# An antibody Fv against a Parcubacteria peptidase M10 domain protein

The target is a peptidase M10 metallopeptidase domain-containing protein from the Parcubacteria group.

Target sequence: MRWGGSTRYSTQWNAGISTWNALGRISIAPDTIWTYEDLRVSDVSIPDSGWSGRYRNSVGADTLQLNIFYMNRVTSARKQNIITHELGHALGLAHSISGNIMYASPITQTSLGTQDVSDYNYLWGI

Starting Fv, numbered sequentially along each chain: VH: EVKLVESGGGLVQPGGSLRLACATSGFPFEYFPMSWVRQPPGKALEWLGFIRTETKSYTTEYSASVKGRFTISRDNSQSSLYLQMNTLRAEDSATYYCARYQRKFTPELYYWGQGTLVTVSA VL: DIVMTQSPSSLAVSAGEKVTMNCKSSQSLLESGTQKNNLAWYQQKPGQSPKLLIYWASTRASGVPDRFTGSGSGTDFALTISSVQAEDLAVYYCKQSLASYTFGGGTKLEIK

Co-folded model of the target and the binder:
């Protein structure tokens, strides 16, 4: 999965990528001249949107928006959780149960849970 | 069912031009980058280039062997890929394939057409 | 351009035998940012279009039988067929995807 665009939350972005890349079935990496972009990250500022990060499936590249209005008000761990969660959606994972990155409610977990790993392996396994 | 069907091959004189088409069905064409690959009779495969999607403004990249002579284009409304070949030479004689990448996965060519034969001969 | 060299150019074996064919690149195919080797193997049966077998040097594509194994890293790669079957009659191509995509010259496998 190749990504383009930019975000001011680069530390948490790179940590989220490293977290999913540790599983090894899909490689998340920057787009190059010889590749094509699957995912575009951008920062937005939308008061009252109700969301901190949002993945959307789109024609061409999918989009991942980080809303600085909410993101600037949360801890570094929460920022990384939001980013890692949205990257999970970009990999095709749906919401999951408590104790997993893909849990729907606000949490600060930054490592994958058992169900996150199981769902990833189901989607990207041989 | 994903289908790729090349057409427009035939006999052409050296220095001439030819336009190949690749008609696609069974997938949302506009979502996918597309490649052209050729194979001279009895010889190895040669990648020619690719065209990206709307997100990258349909940018193209080419192999050194065809850069400046060949142009890849697409018509998303017709789900079709094209190869315009100009200044043809005898070494351009080959079967020409279109091929599709798999999104979010690898830059490898997962689906191929049957090919169309181009013969460049006096 | 990255030059891809395959060996041998052809070989013939009996069904059930193990074969190994080699692919060498003029540059390392290991991408530093991904730790992946950008090397794939394709199978082309007589009169057919190529089919992807292996990507990232050692990962089998969907539906590819377990008898096909890719190995190697950097500049030296191999495709092994552990027990050749009659349907494996084909030309096998390696391909680099690091820059400007290049195929090797192919290895023709014949079944005695």
């Amino acid at each position: 999965m190749r990504w383009g665009g930019s975000t001011r939350y680069s530390t948490q972005w790179n940590a989220g990528i490293s977290t999913w890349n540790a599983l090894g079935r899909i490689s998340i990496a920057p787009d190059t001249i010889w590749t094509y972009e699957d995912l575009r990250v951008s920062d937005v500022s939308i008061p009252d949107s109700g969301w901190s990060g949002r993945y959307r499936n789109s024609v061409g590249a999918d989009t991942l928006q980080l809303n600085i209005f909410y993101m600037n008000r949360v801890t570094s761990a929460r920022k990384q959780n939001i980013i890692t969660h949205e990257l999970g959606h970009a990999l095709g994972l749906a919401h999951s149960i408590s104790g997993n990155i893909m849990y729907a409610s606000p949490i600060t977990q930054t490592s994958l849970g058992t169900q996150d790993v199981s769902d990833y392996n189901y989607l990207w396994g041989i | 069912e994903v289908k790729l069907v090349e057409s427009g091959g035939g006999l052409v004189q050296p220095g001439g031009s030819l336009r190949l088409a690749c008609a696609t069905s069974g997938f949302p064409f506009e979502y996918f980058p597309m490649s052209w690959v050729r194979q001279p009779p009895g010889k190895a495969l040669e990648w020619l280039g690719f065209i990206r999607t709307e997100t990258k403004s349909y940018t193209t990249e080419y192999s050194a062997s065809v850069k400046g002579r060949f142009t890849i284009s697409r018509d998303n409304s017709q789900s079709s890929l094209y190869l315009q070949m100009n200044t043809l030479r005898a070494e351009d004689s080959a079967t020409y394939y279109c091929a599709r990448y798999q999104r979010k996965f690898t830059p490898e060519l997962y689906y191929w057409g049957q090919g169309t034969l181009v013969t460049v001969s006096a | 351009d990255i030059v891809m060299t395959q060996s041998p150019s052809s070989l013939a074996v009996s069904a059930g035998e193990k074969v190994t064919m080699n692919c060498k690149s003029s540059q390392s195919l290991l991408e530093s940012g991904t730790q992946k080797n950008n090397l794939a193997w394709y199978q082309q049966k007589p009169g057919q279009s190529p089919k992807l077998l292996i990507y990232w040097a050692s990962t089998r594509a969907s539906g590819v039988p377990d008898r096909f194994t890719g190995s190697g890293s950097g500049t030296d790669f191999a495709l092994t067929i552990s027990s050749v079957q009659a349907e494996d009659l084909a030309v096998y191509y390696c391909k680099q995807s690091l820059a400007s995509y290049t195929f090797g010259g192919g290895t023709k496998l014949e079944i005695k």

All structures and binding changes here are computed predictions, not measurements.

## VH R52Q and K104W

The predicted effect of VH R52Q with K104W is inconsequential, and the parent sequence stays. In CDR-H2, Q52 keeps only the hydrogen bond to the target T35 backbone, whereas R52 also reaches T32, I33 and Y36. In CDR-H3, W104 packs on target M1 and D62 but gives up the lysine's D62 salt bridge and hydrogen bonds to Y55 and A90. New backbone bonds from VH K56 to target T32 and T35 may compensate.

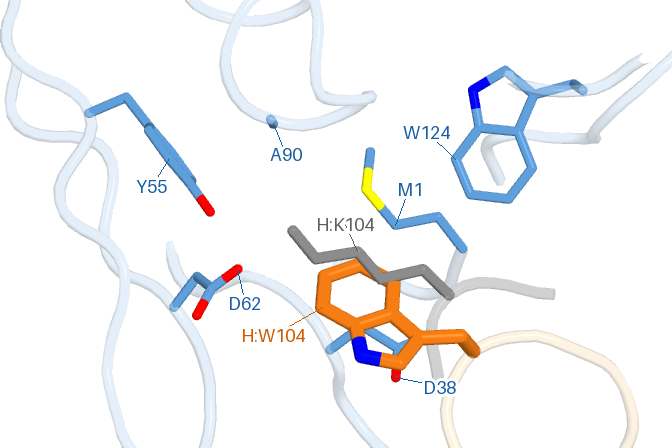
VH K104W near target M1, D38, Y55 and D62, with the old side chain gray, the new one orange and the target blue. The close-ups each come from a single predicted structure, whose polar contacts are dashed; the description keeps to bonds found in a majority of the models.

## VH Y31L, F50K and Y101V

The VH Y31L, F50K and Y101V mutant should bind far less avidly than the parent sequence. It has no reliable docked structure. The changes remove aromatic rings from all three VH loops: Y31 lies against target S58 and V59, F50 against W34, and Y101 against Y36. A charged lysine is plausibly a poor neighbor for tryptophan here, but the three effects cannot be separated.

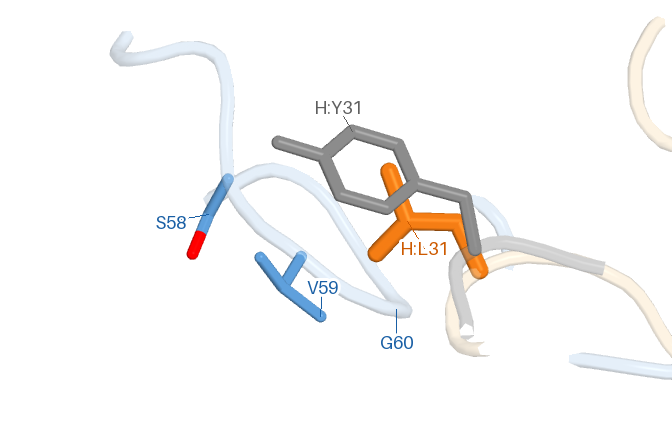
VH Y31L overlaid on the parent pose, beside target S58, V59 and G60.

## VH P33L with VL L98Q and Y101E

Combining VH P33L with VL L98Q and Y101E gives a severely impaired binder in the prediction. In the parent, P33 of CDR-H1 rests on target Y36. In CDR-L3, L98 grazes target W34 and Y101 hydrogen-bonds to its backbone. The mutant cannot be placed with confidence, so the idea that polar residues weaken the cradle around W34 is only an inference.

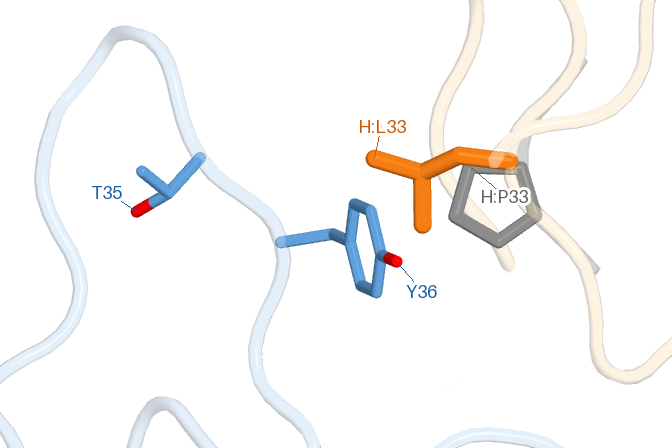
VH P33L overlaid on the parent pose, beside target T35 and Y36.

## VH Y101G and K104N with VL R60A

The Fv bearing VH Y101G, VH K104N and VL R60A is expected to stick much worse than the parent sequence. No convincing pose emerges. Glycine removes the CDR-H3 ring that meets target Y36, and asparagine lacks the length and charge for the salt bridge to target D62, although tryptophan is tolerated there alongside R52Q. R60, in CDR-L2, only brushes target I126.

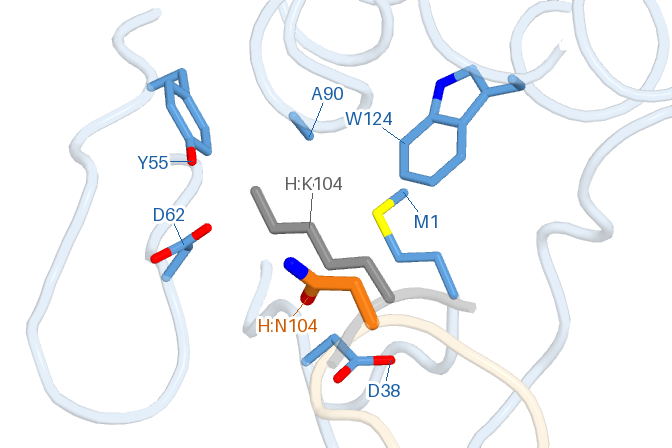
VH K104N among target M1, D38, Y55, D62 and A90.

## VH T55V

For VH T55V, the computed verdict is no real difference, and the change is not kept. The CDR-H2 threonine packs on target G60 and A61 and hydrogen-bonds to the A61 backbone. Valine, similar in shape but without a hydroxyl, retains only the A61 packing, which suggests that this hydrogen bond contributes little.

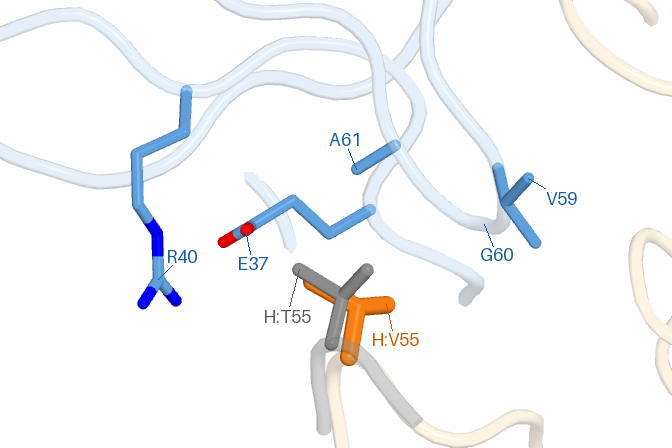
VH T55V beside target V59, G60 and A61.

## VH Y101V with VL A99V and S100I

The mutant with VH Y101V, VL A99V and VL S100I should bind far more weakly than the parent sequence. Its placement is unreliable. Branched side chains replace two small CDR-L3 residues lying against target W34 and may crowd it. Alternatively, losing the ring against target Y36 may be enough: every mutant lacking VH Y101 loses its pose, though none changes that residue alone.

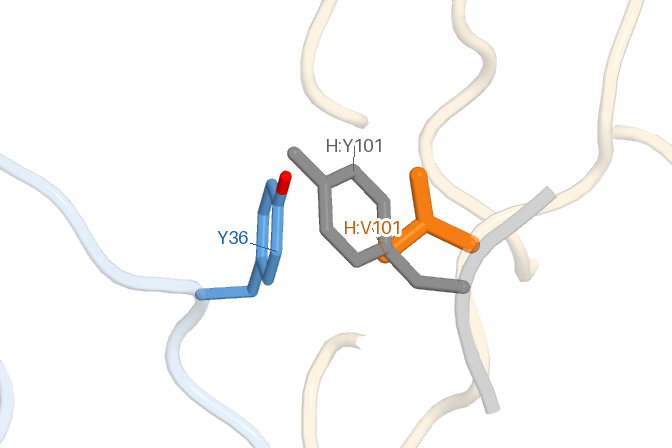
VH Y101V beside target Y36.

## VH R103L with VL R60W

VH R103L with VL R60W is predicted to be an impaired binder. In CDR-H3, leucine packs on target Y36 and G60 but forfeits the arginine's salt bridge to D62 and hydrogen bond to the G60 backbone. VL W60 finds no stable partner, and VH T55 loses its packing on target G60 and A61. Removing a positive charge near target aspartates is a plausible cost, though it is not isolated.

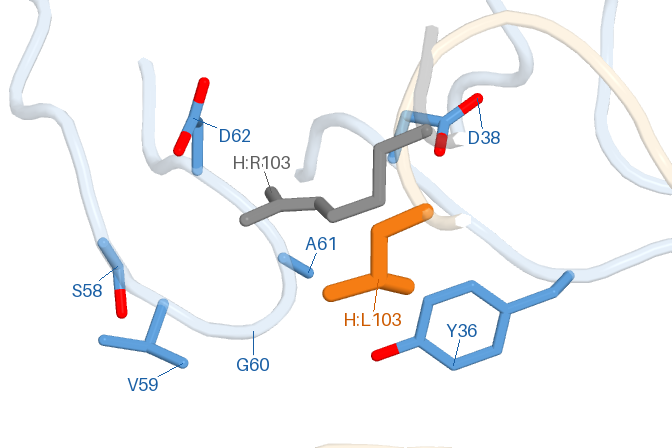
VH R103L near target Y36, D38, G60 and D62.

## VL W56Y and R60Y

With VL W56Y and R60Y, the Fv is modelled to stick better than the parent sequence, and both CDR-L2 changes carry forward. W56 lies across target R25, I26 and S27, while Y56 packs on S27 and hydrogen-bonds to its backbone. Y60 settles against target I126, which the arginine hardly reaches. VH R103 also gains a bond to the target S58 backbone. Either tyrosine, or both, could supply the gain.

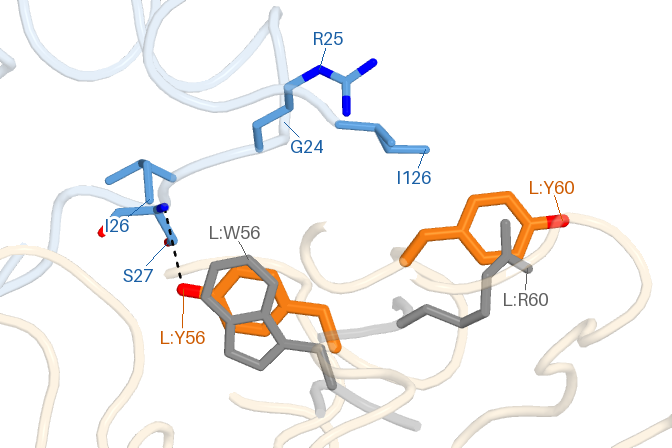
VL W56Y and R60Y with target R25, I26, S27 and I126.

## VH Y31E and T106L

The computed verdict on VH Y31E with T106L is strongly detrimental. Glutamate in CDR-H1 abandons the tyrosine's packing on target S58 and V59. Position 106 in CDR-H3 goes from skimming target Y36 to packing on I26. Meanwhile VH R103 loses its links to target S58, G60 and D62 and moves against W124, suggesting an unfavorable rearrangement of CDR-H3.

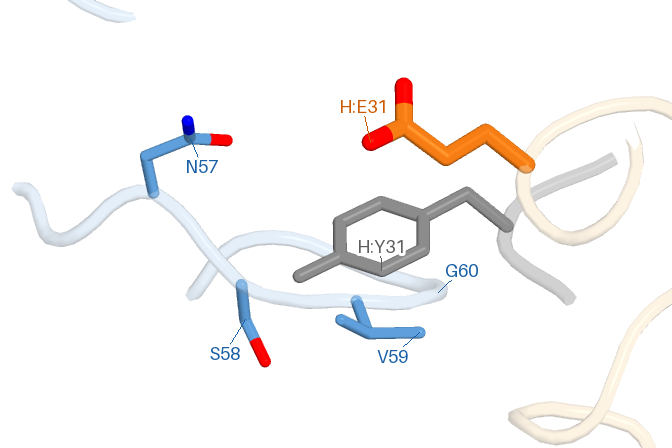
VH Y31E beside target S58, V59 and G60.

## VL Y101R

The VL Y101R mutant should bind less avidly than the parent sequence. Arginine preserves the CDR-L3 hydrogen bond to the target W34 backbone but not the tyrosine's packing on that residue, and VH R103 loses its bond to target S58. The aromatic ring therefore seems to contribute something that the hydrogen bond alone cannot.

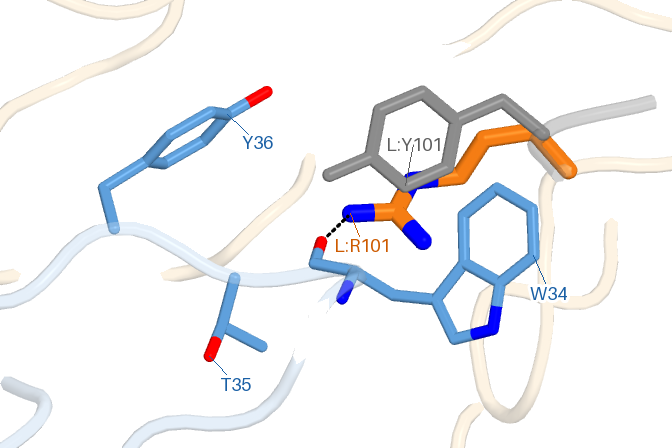
VL Y101R beside target W34, T35 and Y36.

## VL A99S and S100P

VL A99S with S100P yields a greatly impaired binder by prediction. P100 still packs on target W34, but S99 makes only slight contact where alanine sits snugly. Farther away, VH K104 loses hydrogen bonds to the backbone of target M1 and A90, and VL K36 loses its bond to G24. Proline may reshape CDR-L3 and shift the whole Fv.

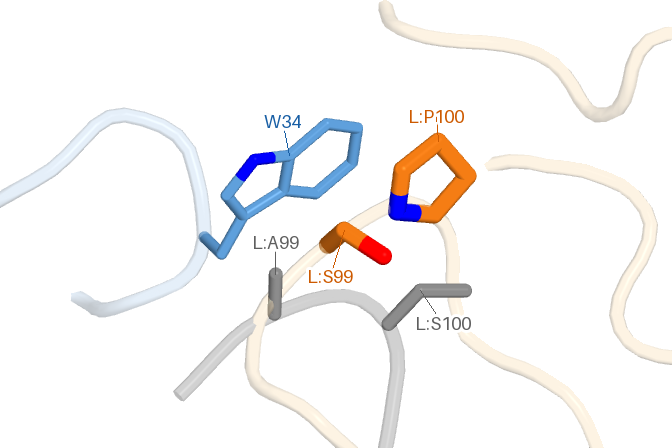
VL A99S and S100P around target W34.

## VL E31D and S100F

The Fv carrying VL E31D and S100F is expected to stick far worse than the parent sequence. The shorter acid in CDR-L1 keeps the salt bridge to target R2. F100 packs on target W34, as serine does, but VH F50 and framework residue VH E61 both lose contact with that tryptophan, and VH K56 loses a salt bridge to target E37. The bulky ring may push W34 away from VH.

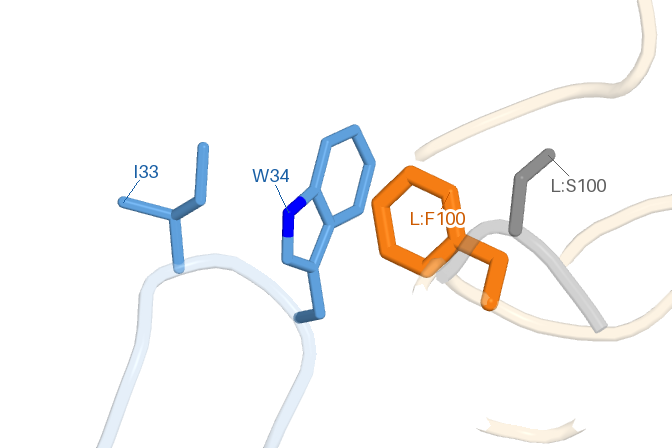
VL S100F beside target I33 and W34.

## VH P107E

VH P107E is computed to be beneficial and joins the parent sequence. The CDR-H3 proline only grazes target Y36, whereas glutamate packs on target R2 and T35 and forms a salt bridge with R2. That arginine already pairs with VL E31, so acids from both chains now meet it, a likely source of the gain. The backbone bond to target M1 passes from VH K104 to F105.

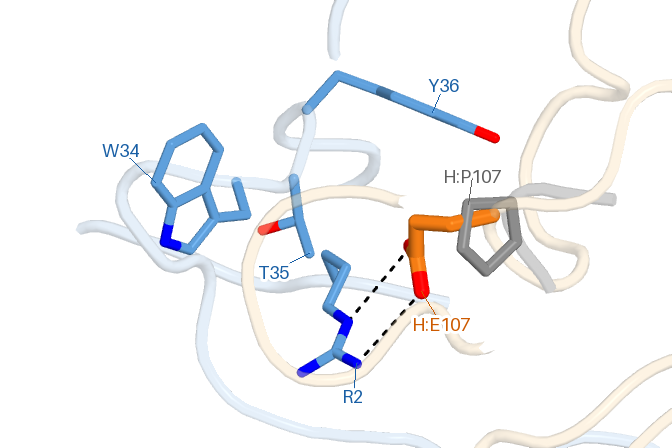
VH P107E near target R2, T35 and Y36.

## VL Y56F

The VL Y56F mutant should bind more weakly than the parent sequence. Phenylalanine still packs on target S27, but the hydrogen bond to its backbone and the packing on I26 disappear, and VL K36 slips off target G24. Since only a hydroxyl is removed, that group appears to hold CDR-L2 against this strand.

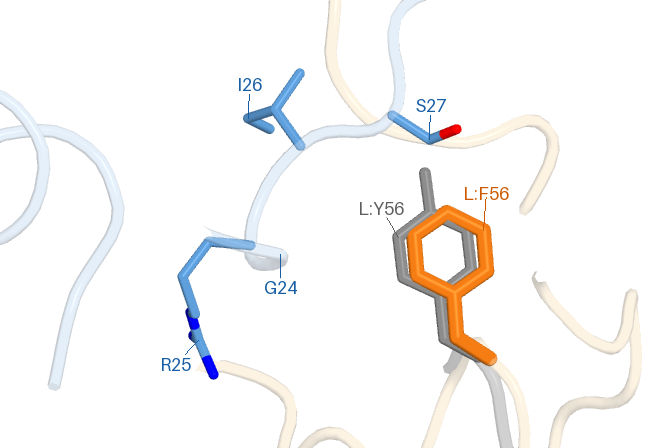
VL Y56F beside target R25, I26 and S27.

## VH P33E and E107N

The prediction for VH P33E with E107N is an impaired binder. E33 packs on target Y36 as proline does. N107 keeps the contact with target T35 but lets go of R2, salt bridge included. New links from VH S35 to target Y36 and VH R52 to target D31 evidently do not compensate. The result fits a need for negative charge at 107, although P33E may share the cost.

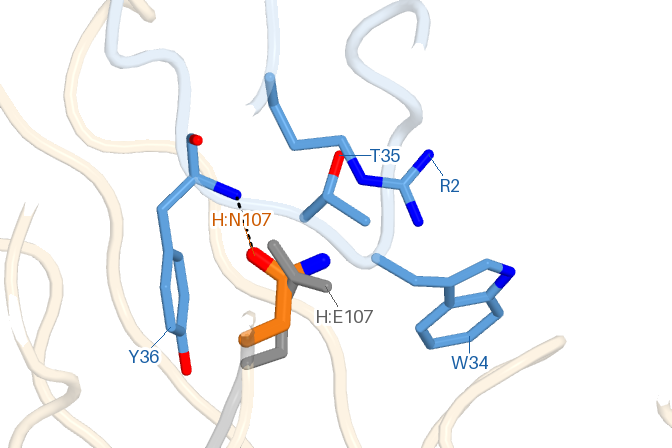
VH E107N near target R2, T35 and Y36.

## VH Y31D

With VH Y31D, the Fv is expected to stick about as well as the parent sequence, which is retained. Aspartate trades packing on target S58 and V59 for a hydrogen bond to the G60 backbone, and VH R103 switches its salt bridge from target D62 to D38. The ring thus looks dispensable, and its loss alone is unlikely to explain the earlier Y31L and Y31E mutants.

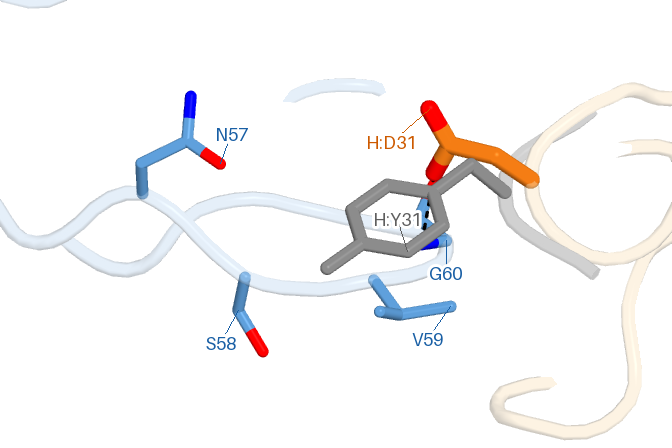
VH Y31D beside target S58, V59 and G60.

## VH P28D, Y31D and T55Y

Together, VH P28D, Y31D and T55Y are predicted to be beneficial, and all three are kept. VH Y55 maintains packing on target G60 and A61 and, in place of threonine's bond to A61, reaches E37 with packing and a hydrogen bond. In CDR-H1, neither residue at 28 steadily touches the target, and VH D31 only skims V59 and G60. VH R103 again switches to target D38. Since Y31D alone is neutral, T55Y is the likeliest contributor, but it is not separated from P28D.

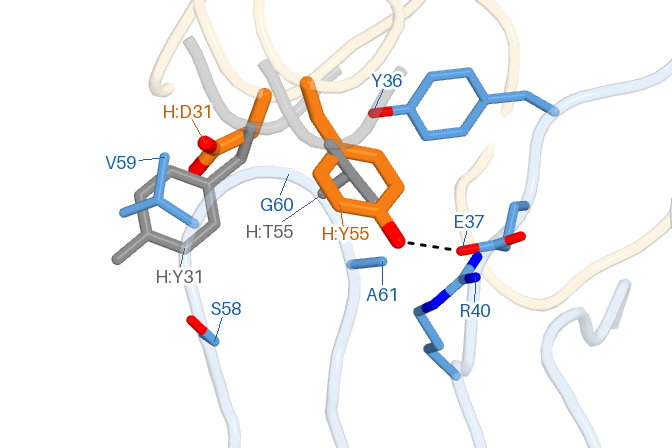
VH T55Y and Y31D near target E37, V59, G60 and A61.

## The resulting design

The best design carries VH P28D, Y31D, T55Y and P107E with VL W56Y and R60Y. It has a confidently modelled interface and is predicted to bind far better than the starting Fv.

Final sequence: VH: EVKLVESGGGLVQPGGSLRLACATSGFDFEDFPMSWVRQPPGKALEWLGFIRTEYKSYTTEYSASVKGRFTISRDNSQSSLYLQMNTLRAEDSATYYCARYQRKFTEELYYWGQGTLVTVSA VL: DIVMTQSPSSLAVSAGEKVTMNCKSSQSLLESGTQKNNLAWYQQKPGQSPKLLIYYASTYASGVPDRFTGSGSGTDFALTISSVQAEDLAVYYCKQSLASYTFGGGTKLEIK

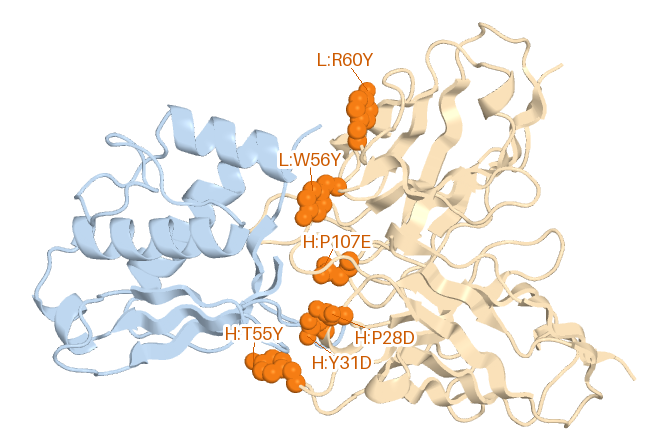
The final complex, with the target pale blue, the Fv pale orange and side chains that differ from the start as orange spheres.

## What this target wants

The predictions favor a close fit around target W34 and Y36. W34 is held by VH F50 and E61, small residues at VL 99 and 100, and an aromatic at VL 101. Y36 meets VH P33, R52 and T53. VH Y101 is also prudent to keep, although it is not among the final contacts.

They also favor complementary charges: acids at VH 107 and VL 31 for target R2, and the basic VH K56, R103 and K104 for target E37, D38 and D62, though 104 shows some tolerance. VH F105 provides hydrophobic packing on target I26 and W124.

Around this core, tyrosine is favored at VL 56, where its hydroxyl bonds to the target S27 backbone. With less direct evidence, it also suits VL 60 against target I126 and VH 55 against target E37. VH 31 accepts either tyrosine or aspartate.

The clearest changes to avoid, each predicted to weaken binding on its own, are VL Y56F and VL Y101R. Bulk or proline at VL 100, replacement of VH Y101, and loss of charge at VH 103 or 107 are also disfavored, but only on evidence from combined changes.